Client: The target is a DUF2922 domain-containing protein from Lactobacillus, possibly just one domain of it: MNKVLKLIFNNSKGKTSVITLHNPKSVDADTAKAAMQKIIDANIFDNAEINPYATIVGAKYYETQSTPIFDAE

The starting binder is this nanobody: QVQLQESGGGLVQPGGSLRLSCTASESLDSLIFVGWYRQISGKERELVARIDISGDRTDYSDSVKGRFTITRDNTKNTVYLQMNSLKRGDTAVYYCNAVRLTDDGLRSIWGQGTQVTVSS

A model of the two together, with the target as the first chain:
Amino acid sequence: MNKVLKLIFNNSKGKTSVITLHNPKSVDADTAKAAMQKIIDANIFDNAEINPYATIVGAKYYETQSTPIFDAE
Amino acid sequence: QVQLQESGGGLVQPGGSLRLSCTASESLDSLIFVGWYRQISGKERELVARIDISGDRTDYSDSVKGRFTITRDNTKNTVYLQMNSLKRGDTAVYYCNAVRLTDDGLRSIWGQGTQVTVSS
Repeated sequence: MNKVLKLIFNNSKGKTSVITLHNPKSVDADTAKAAMQKIIDANIFDNAEINPYATIVGAKYYETQSTPIFDAE
Repeated sequence: QVQLQESGGGLVQPGGSLRLSCTASESLDSLIFVGWYRQISGKERELVARIDISGDRTDYSDSVKGRFTITRDNTKNTVYLQMNSLKRGDTAVYYCNAVRLTDDGLRSIWGQGTQVTVSS
């Protein structure tokens, strides 16, 4: 079972930009939102033509699971 | 706790090259950003280069653009800084930095630093 946390932003051109974290810690909504706001406020790509982290869209966990039907021997 | 181990510093002549390595004690995919800062003697620590692990986006300070390249190797949990065309003004202690999200927020982790000296 693979679980990732996606932190979803809009970039400075209004398009979606996503941070995907593998093996994420369990975080509540307030913690995730505060972390995302700190990323925006730090302006860490201020030399880039497009700021990838301009506004918050949301944060989601994604889980995927595969159940084998058969495996070749 | 994530720990960062730097290596690759040393003495080099102007125009020379060095590659710095920063190895994390956990998978890079658990980190948001990894980068390099430097402290030139008598000055504040400044950003050199940073990589957004999830998106492979990079950022460089103006003073190193075109000369330094940040890359990563997930299989070795290592981020590299290739420093070419080194100048005497690049002499500094270089620090690896990582940012991760914990259950109580963003946490910044620093290495102990590696000295780069550019001198003839």

How does it sit?

Consultant: All structures and binding effects here are computed predictions, not measurements. Numbering runs sequentially along each chain, without an antibody scheme.

In CDR1, the binder's Asp29 forms a backbone-to-backbone hydrogen bond with target His22, Ile32 rests against target Ile19 and Leu21, and Phe33 meets target Ile39, Ile44 and Phe45. In CDR2, Arg50 and Ser54 bond to the target backbone at Ile44 and Thr20, and Asp52 bonds to target Tyr53. In CDR3, Leu101 sits among target Leu7, Leu21 and Val27, while Leu106 lies along the target helix at Ala35 and Lys38. This is our first template, the best design so far, on which mutations are made.

Client: If we introduce D59G, should we expect the binder to improve?

Consultant: No, expect no meaningful change. Asp59 in CDR2 leans on target Phe45 but lies near the like-charged target Asp46. Glycine gives up most of that contact along with the repulsion, and the two may cancel.

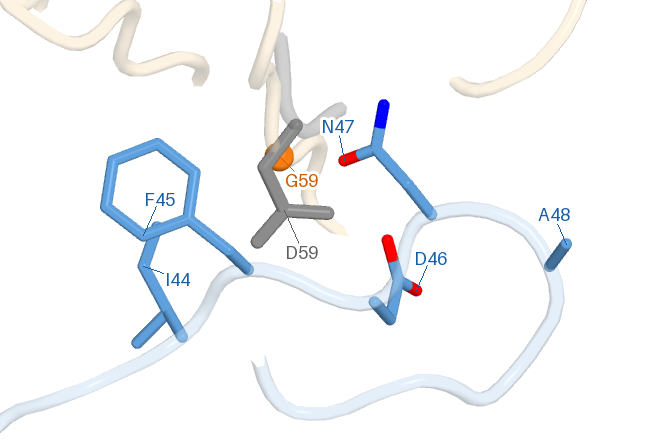
D59G near target Ile44, Phe45 and Asp46, with the old side chain gray, the new one orange and target residues blue. Here and below, any dashes link polar atoms that lie close in one sampled model; the text counts only contacts that most of the models share.

Client: Is binding enhanced by R57I/L101I?

Consultant: No, it is predicted to diminish. Ile57 keeps target Pro52 and adds Phe45, but Ile101 trades target Leu7, Leu21 and Val27 for Ala35. The backbone bond to target His22 also goes. The lost hydrophobic contacts are a plausible cause, though this pair cannot separate the mutations.

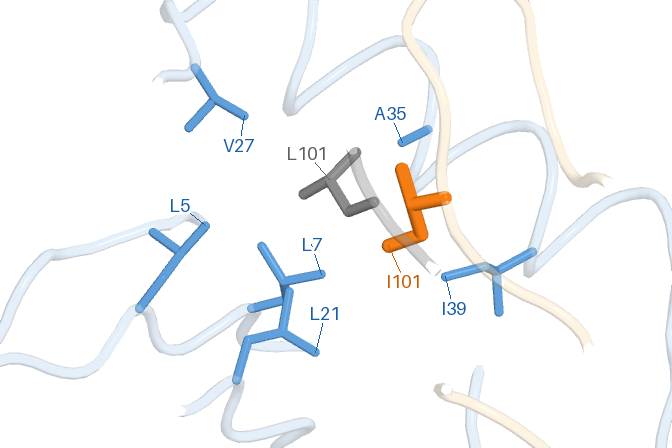
L101I among target Leu7, Leu21, Val27 and Ala35.

Client: What does S30T/R50K do to binding?

Consultant: It leaves predicted binding about the same. Either residue at 30 only brushes target Leu21 and His22. Lys50 still touches target Ile44 but loses arginine's bond to its backbone, while the binder's Arg57 gains one to target Tyr53, perhaps compensating.

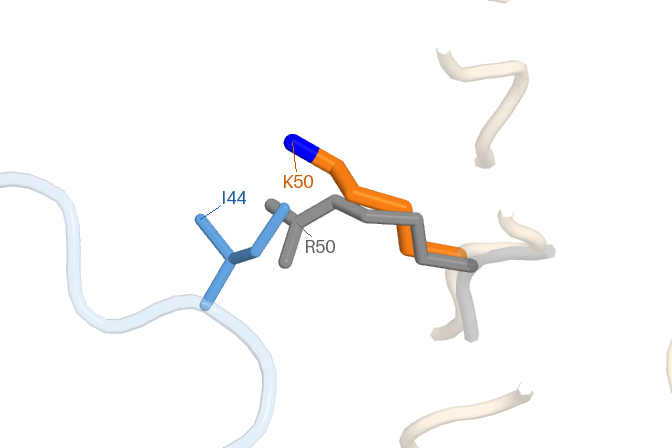
R50K beside target Ile44.

Client: Should we expect an improvement from L101I alone?

Consultant: No, expect a decline. Isoleucine keeps target Leu21 and gains Ala35, but loses Leu7 and Val27. It is as hydrophobic as leucine but branches closer to the backbone, so shape seems to matter here.

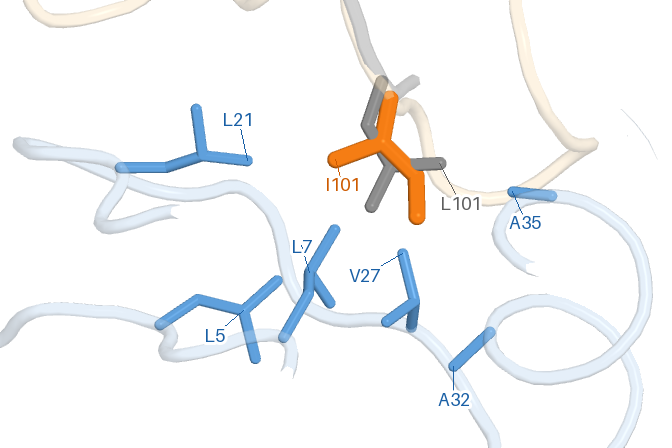
L101I with target Leu7, Leu21, Val27 and Ala35.

Client: Does I32L enhance binding?

Consultant: No, it is essentially unaltered in the prediction. Leucine covers target Ile19 and Leu21 just as isoleucine does, so this CDR1 position appears to accept either shape.

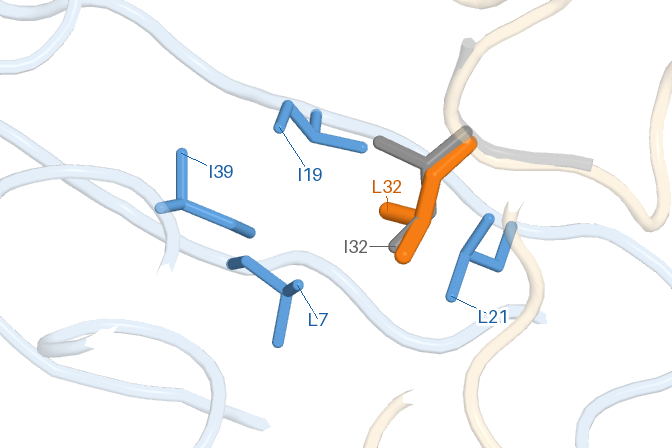
I32L against target Ile19 and Leu21.

Client: Explain what D29N/S54F does.

Consultant: It impairs predicted binding, so the template stays. Asn29 preserves the backbone bond with target His22. Phe54 still touches target Ile19, but has no hydroxyl and loses the bond to the backbone of Thr20. That may be the cost, although neither mutation is isolated.

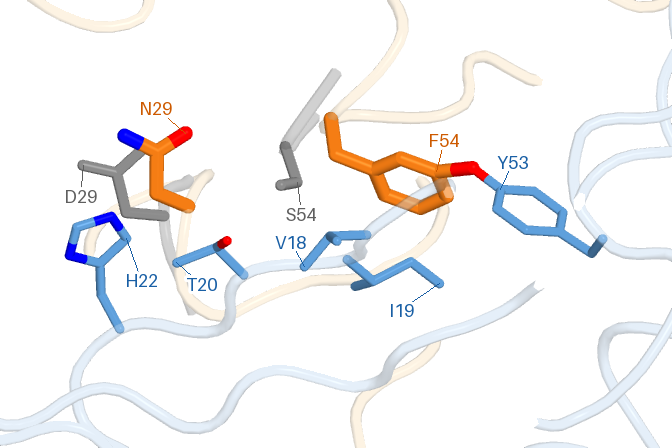
S54F and D29N near target Ile19, Thr20 and His22.

Client: Would D59E improve the binder?

Consultant: No, expect little change. Glutamate maintains contact with target Phe45, and its charge no longer sits close to target Asp46. Since neither this nor glycine helps, that repulsion is probably minor.

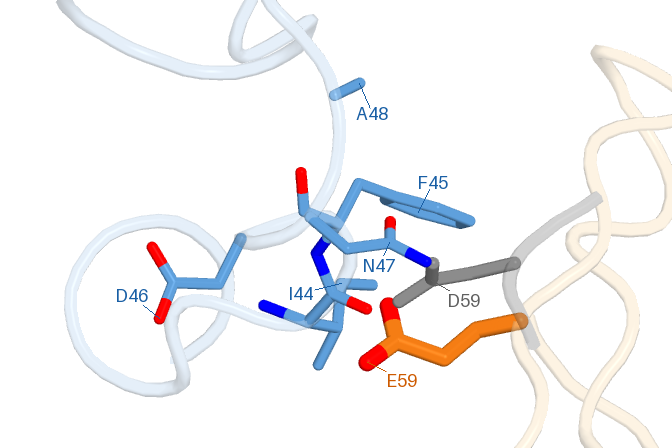
D59E near target Phe45 and Asp46.

Client: Is binding enhanced by I32L/G105E?

Consultant: No, predicted binding falls sharply, and the model cannot place the binder reliably. I32L alone is neutral, which points to G105E. Gly105 in CDR3 only grazes target Thr31; a charged side chain may crowd that spot, or the loop may need glycine's flexibility.

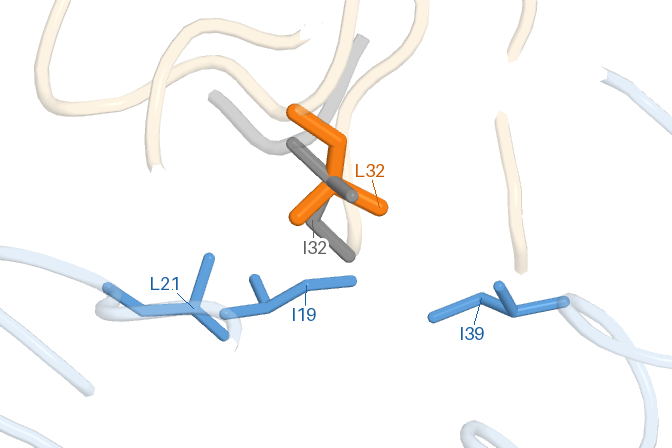
I32L with target Ile19, Leu21 and Ile39.

Client: What is the effect of D59E/L101Q?

Consultant: It severely impairs predicted binding, leaving no trustworthy complex. D59E is tolerated alone, so suspicion falls on Gln101. It would put a polar amide among target Leu7, Leu21 and Val27, whose side chains offer no hydrogen-bond partners.

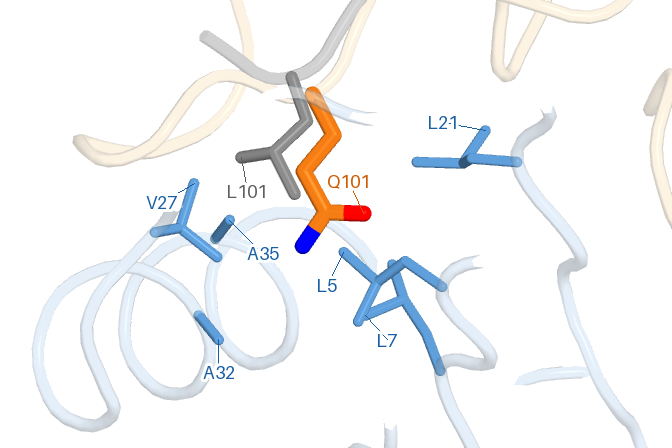
L101Q overlaid on the template's pose, near target Leu7, Leu21 and Val27.

Client: If we introduce T102G/D103E, should the binder improve?

Consultant: Yes, improvement is expected, and this becomes the template. Before and after, both CDR3 positions only skim the target around Lys25, Val27 and Thr31. Elsewhere, the binder's Asp59 no longer lies close to target Asp46. The contacts don't really explain the gain, and neither mutation can take sole credit.

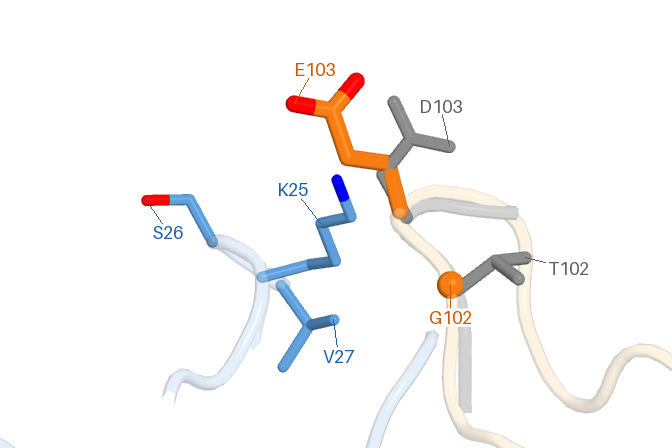
D103E and T102G near target Lys25, Ser26 and Val27.

Client: Does D29S/S54G enhance binding?

Consultant: No, the prediction is weaker binding. Ser29 holds the backbone-to-backbone bond with target His22, but loses a second bond that Asp29 makes there in this template. Gly54 surrenders both the target Ile19 contact and the Thr20 bond. Both declining designs that replace Ser54 lose that bond, but both also alter position 29.

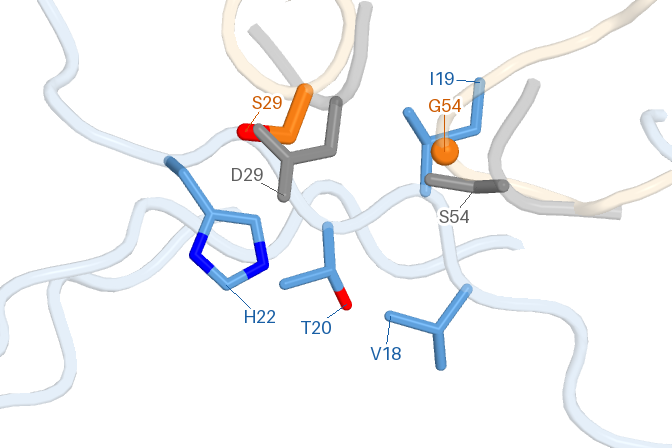
D29S and S54G near target Ile19, Thr20 and His22.

Client: What does D29E/S30G do?

Consultant: It impairs modelled binding. Glu29 also keeps the main bond to target His22 and loses the second, while Gly30, like serine, makes only glancing contact. The binder's Leu106 slips off target Ile39, which this template reaches. Extra flexibility in CDR1 might contribute, but the cause is unclear.

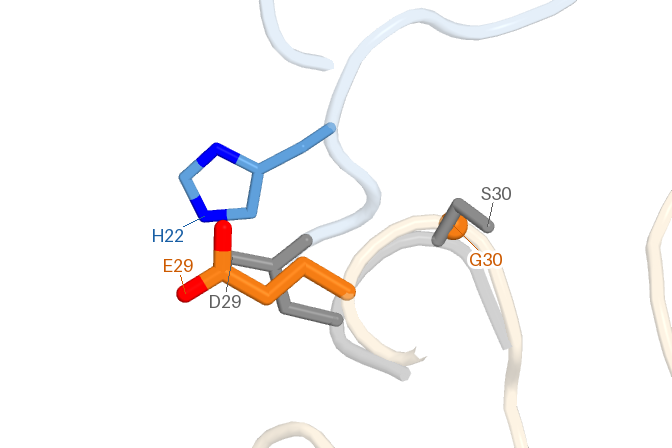
D29E and S30G beside target His22.

Client: Should we expect D29L to improve things?

Consultant: Yes, expect an improvement, and it joins the template. Leucine retains the backbone-to-backbone bond and lies against target His22. It too loses the second bond, so that loss alone is unlikely to explain the earlier declines. A nonpolar side chain may suit the histidine ring better, though no new contact appears to confirm it.

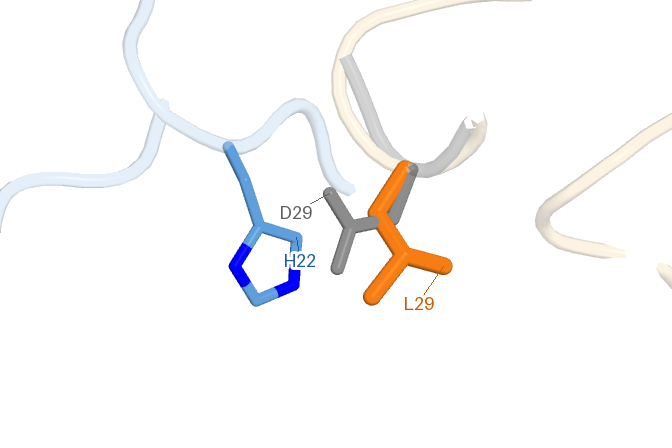
D29L beside target His22.

Client: Is binding enhanced by G102K/L106E?

Consultant: No, it is predicted to be greatly diminished, with no dependable binding position. Lys102 would bring positive charge near target Lys25. Glu106 would replace the leucine covering target Ala35, Lys38 and Ile39, a largely nonpolar surface despite the lysine. Either could be responsible.

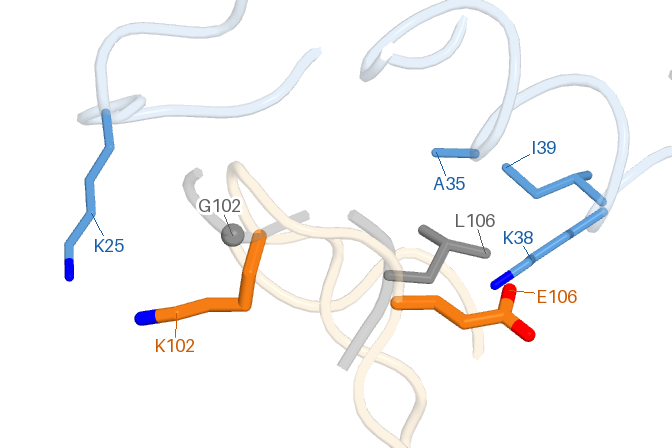
L106E and G102K near target Lys25, Ala35, Lys38 and Ile39.

Client: Explain what R107H does.

Consultant: It leaves predicted binding much as it is, and is not carried forward. Neither arginine nor histidine at this CDR3 position touches the target consistently, which fits the lack of effect.

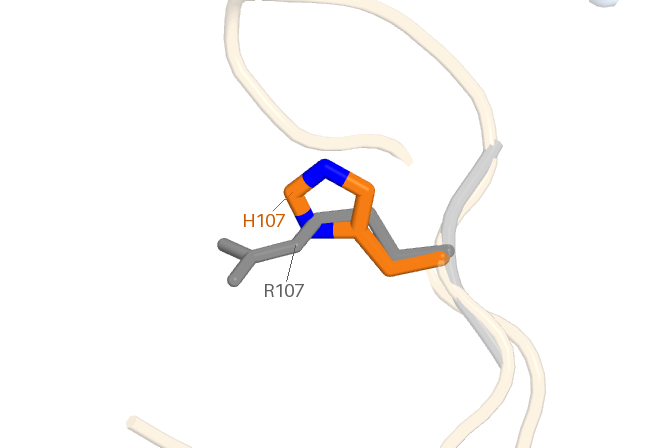
R107H, with no target residue close enough to be drawn.

Client: Would G102Y/L106Y improve the binder?

Consultant: Yes, improvement is expected, making this the template. Tyr102 now rests against target Lys25, and Tyr106 covers target Ala35, Lys38 and Ile39, as leucine did. Aromatic rings generally lie well along lysine's hydrocarbon stem. The binder's Arg50 and Arg100 gain bonds to the target backbone at Ala42 and Asn23, while Leu101 leaves target Leu7 and Leu21. The interface seems to resettle, and the credit belongs to the pair.

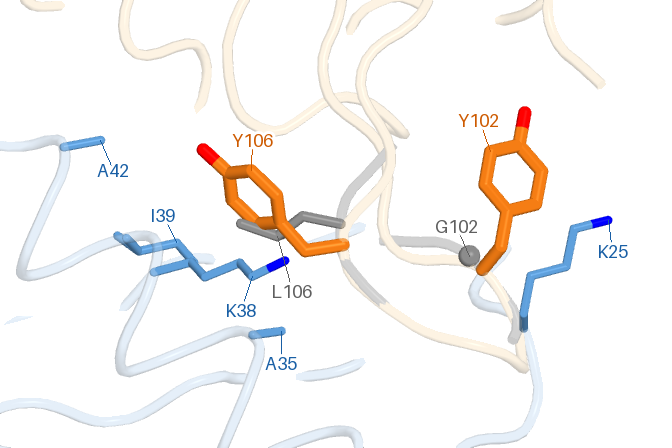
L106Y and G102Y near target Lys25, Ala35, Lys38 and Ile39.

Client: Does F33Y enhance binding?

Consultant: No, predicted binding drops steeply, and no reliable complex emerges. In this template Phe33 only lightly touches target Ile39 and Ala42, so the contacts don't account for so large an effect. The added hydroxyl may lack room or a bonding partner.

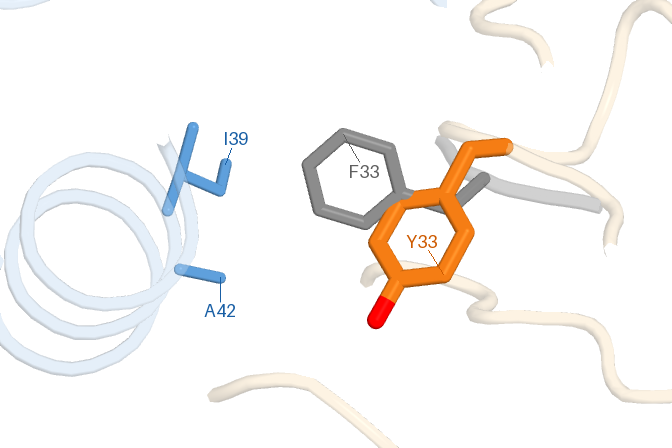
F33Y overlaid on the template's pose, near target Ile39 and Ala42.

Client: What does S30T/D52N do?

Consultant: It badly impairs predicted binding, and the binder's placement becomes uncertain. Ser30 now bonds to the backbone of target His22, and Asp52 touches and bonds to target Tyr53. Asparagine is a weaker acceptor than aspartate, which could matter. S30T was tolerated in an earlier pair, but before Ser30 made this bond, so both remain suspects.

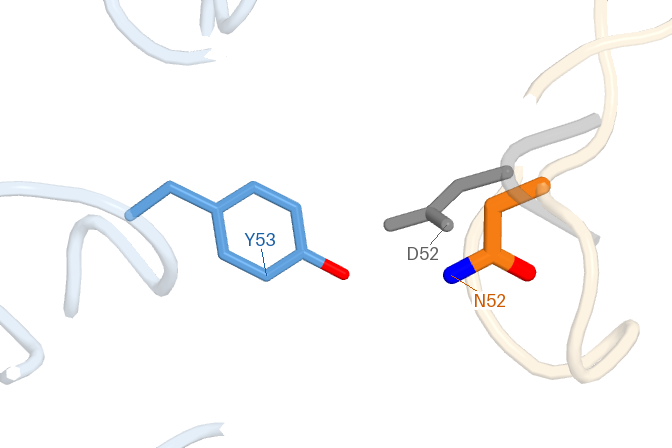
D52N overlaid on the template's pose, beside target Tyr53.

Client: If we introduce L101F/G105S, should we expect an improvement?

Consultant: No, expect a large decline, with no credible docking. Leu101 now sits against target Val27 and Ala35, where phenylalanine may be too bulky. Serine adds a side chain at 105, close to target Thr31. Both positions feature in earlier declines, and this design cannot separate them.

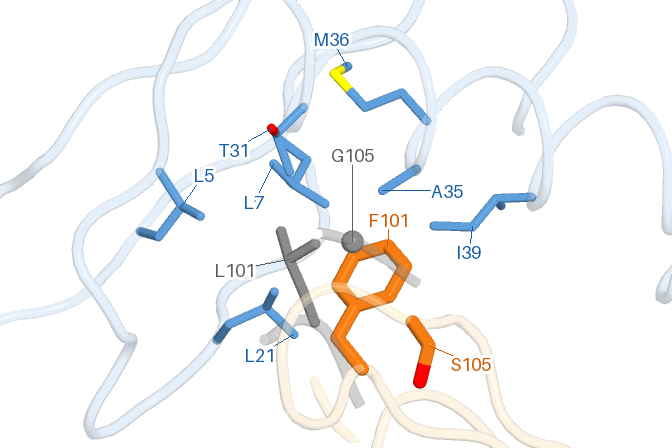
L101F and G105S near target Leu21, Thr31 and Ala35.

Client: Which design is best overall?

Consultant: The one carrying D29L/T102Y/D103E/L106Y, with position 102 reached by way of glycine. It is predicted to bind far better than the start, with a confidently modelled interface.

Its sequence is: QVQLQESGGGLVQPGGSLRLSCTASESLLSLIFVGWYRQISGKERELVARIDISGDRTDYSDSVKGRFTITRDNTKNTVYLQMNSLKRGDTAVYYCNAVRLYEDGYRSIWGQGTQVTVSS

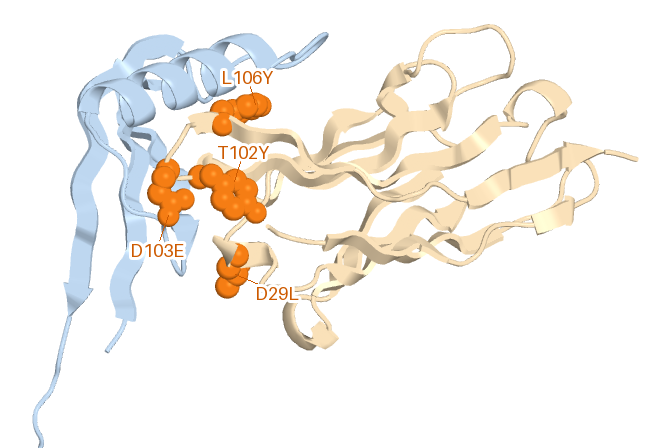
The final complex, with the target pale blue, the binder pale orange and side chains that differ from the start as orange spheres.

Client: So what does this target want from a binder?

Consultant: The predictions favor hydrophobic and aromatic coverage bordered by hydrogen bonds. In CDR3, they favor leucine at 101 against target Val27 and Ala35, and the tyrosine pair at 102 and 106 against target Lys25 and the Ala35, Lys38 and Ile39 patch. Gly105 is best kept, and Glu103 arrives in a favorable pair.

In CDR1, they favor leucine at 29 with its backbone bonded to target His22, an aliphatic residue at 32 against target Leu21, and phenylalanine at 33. They also support keeping the small polar Ser30, Asp52 and Ser54, which bond to target His22, Tyr53 and Thr20, although their replacements appear only in pairs. Positions 59 and 107 look tolerant.

They argue against isoleucine or glutamine at 101 and tyrosine at 33. Less certainly, they disfavor phenylalanine at 101, a side chain at 105, and lysine at 102 combined with glutamate at 106.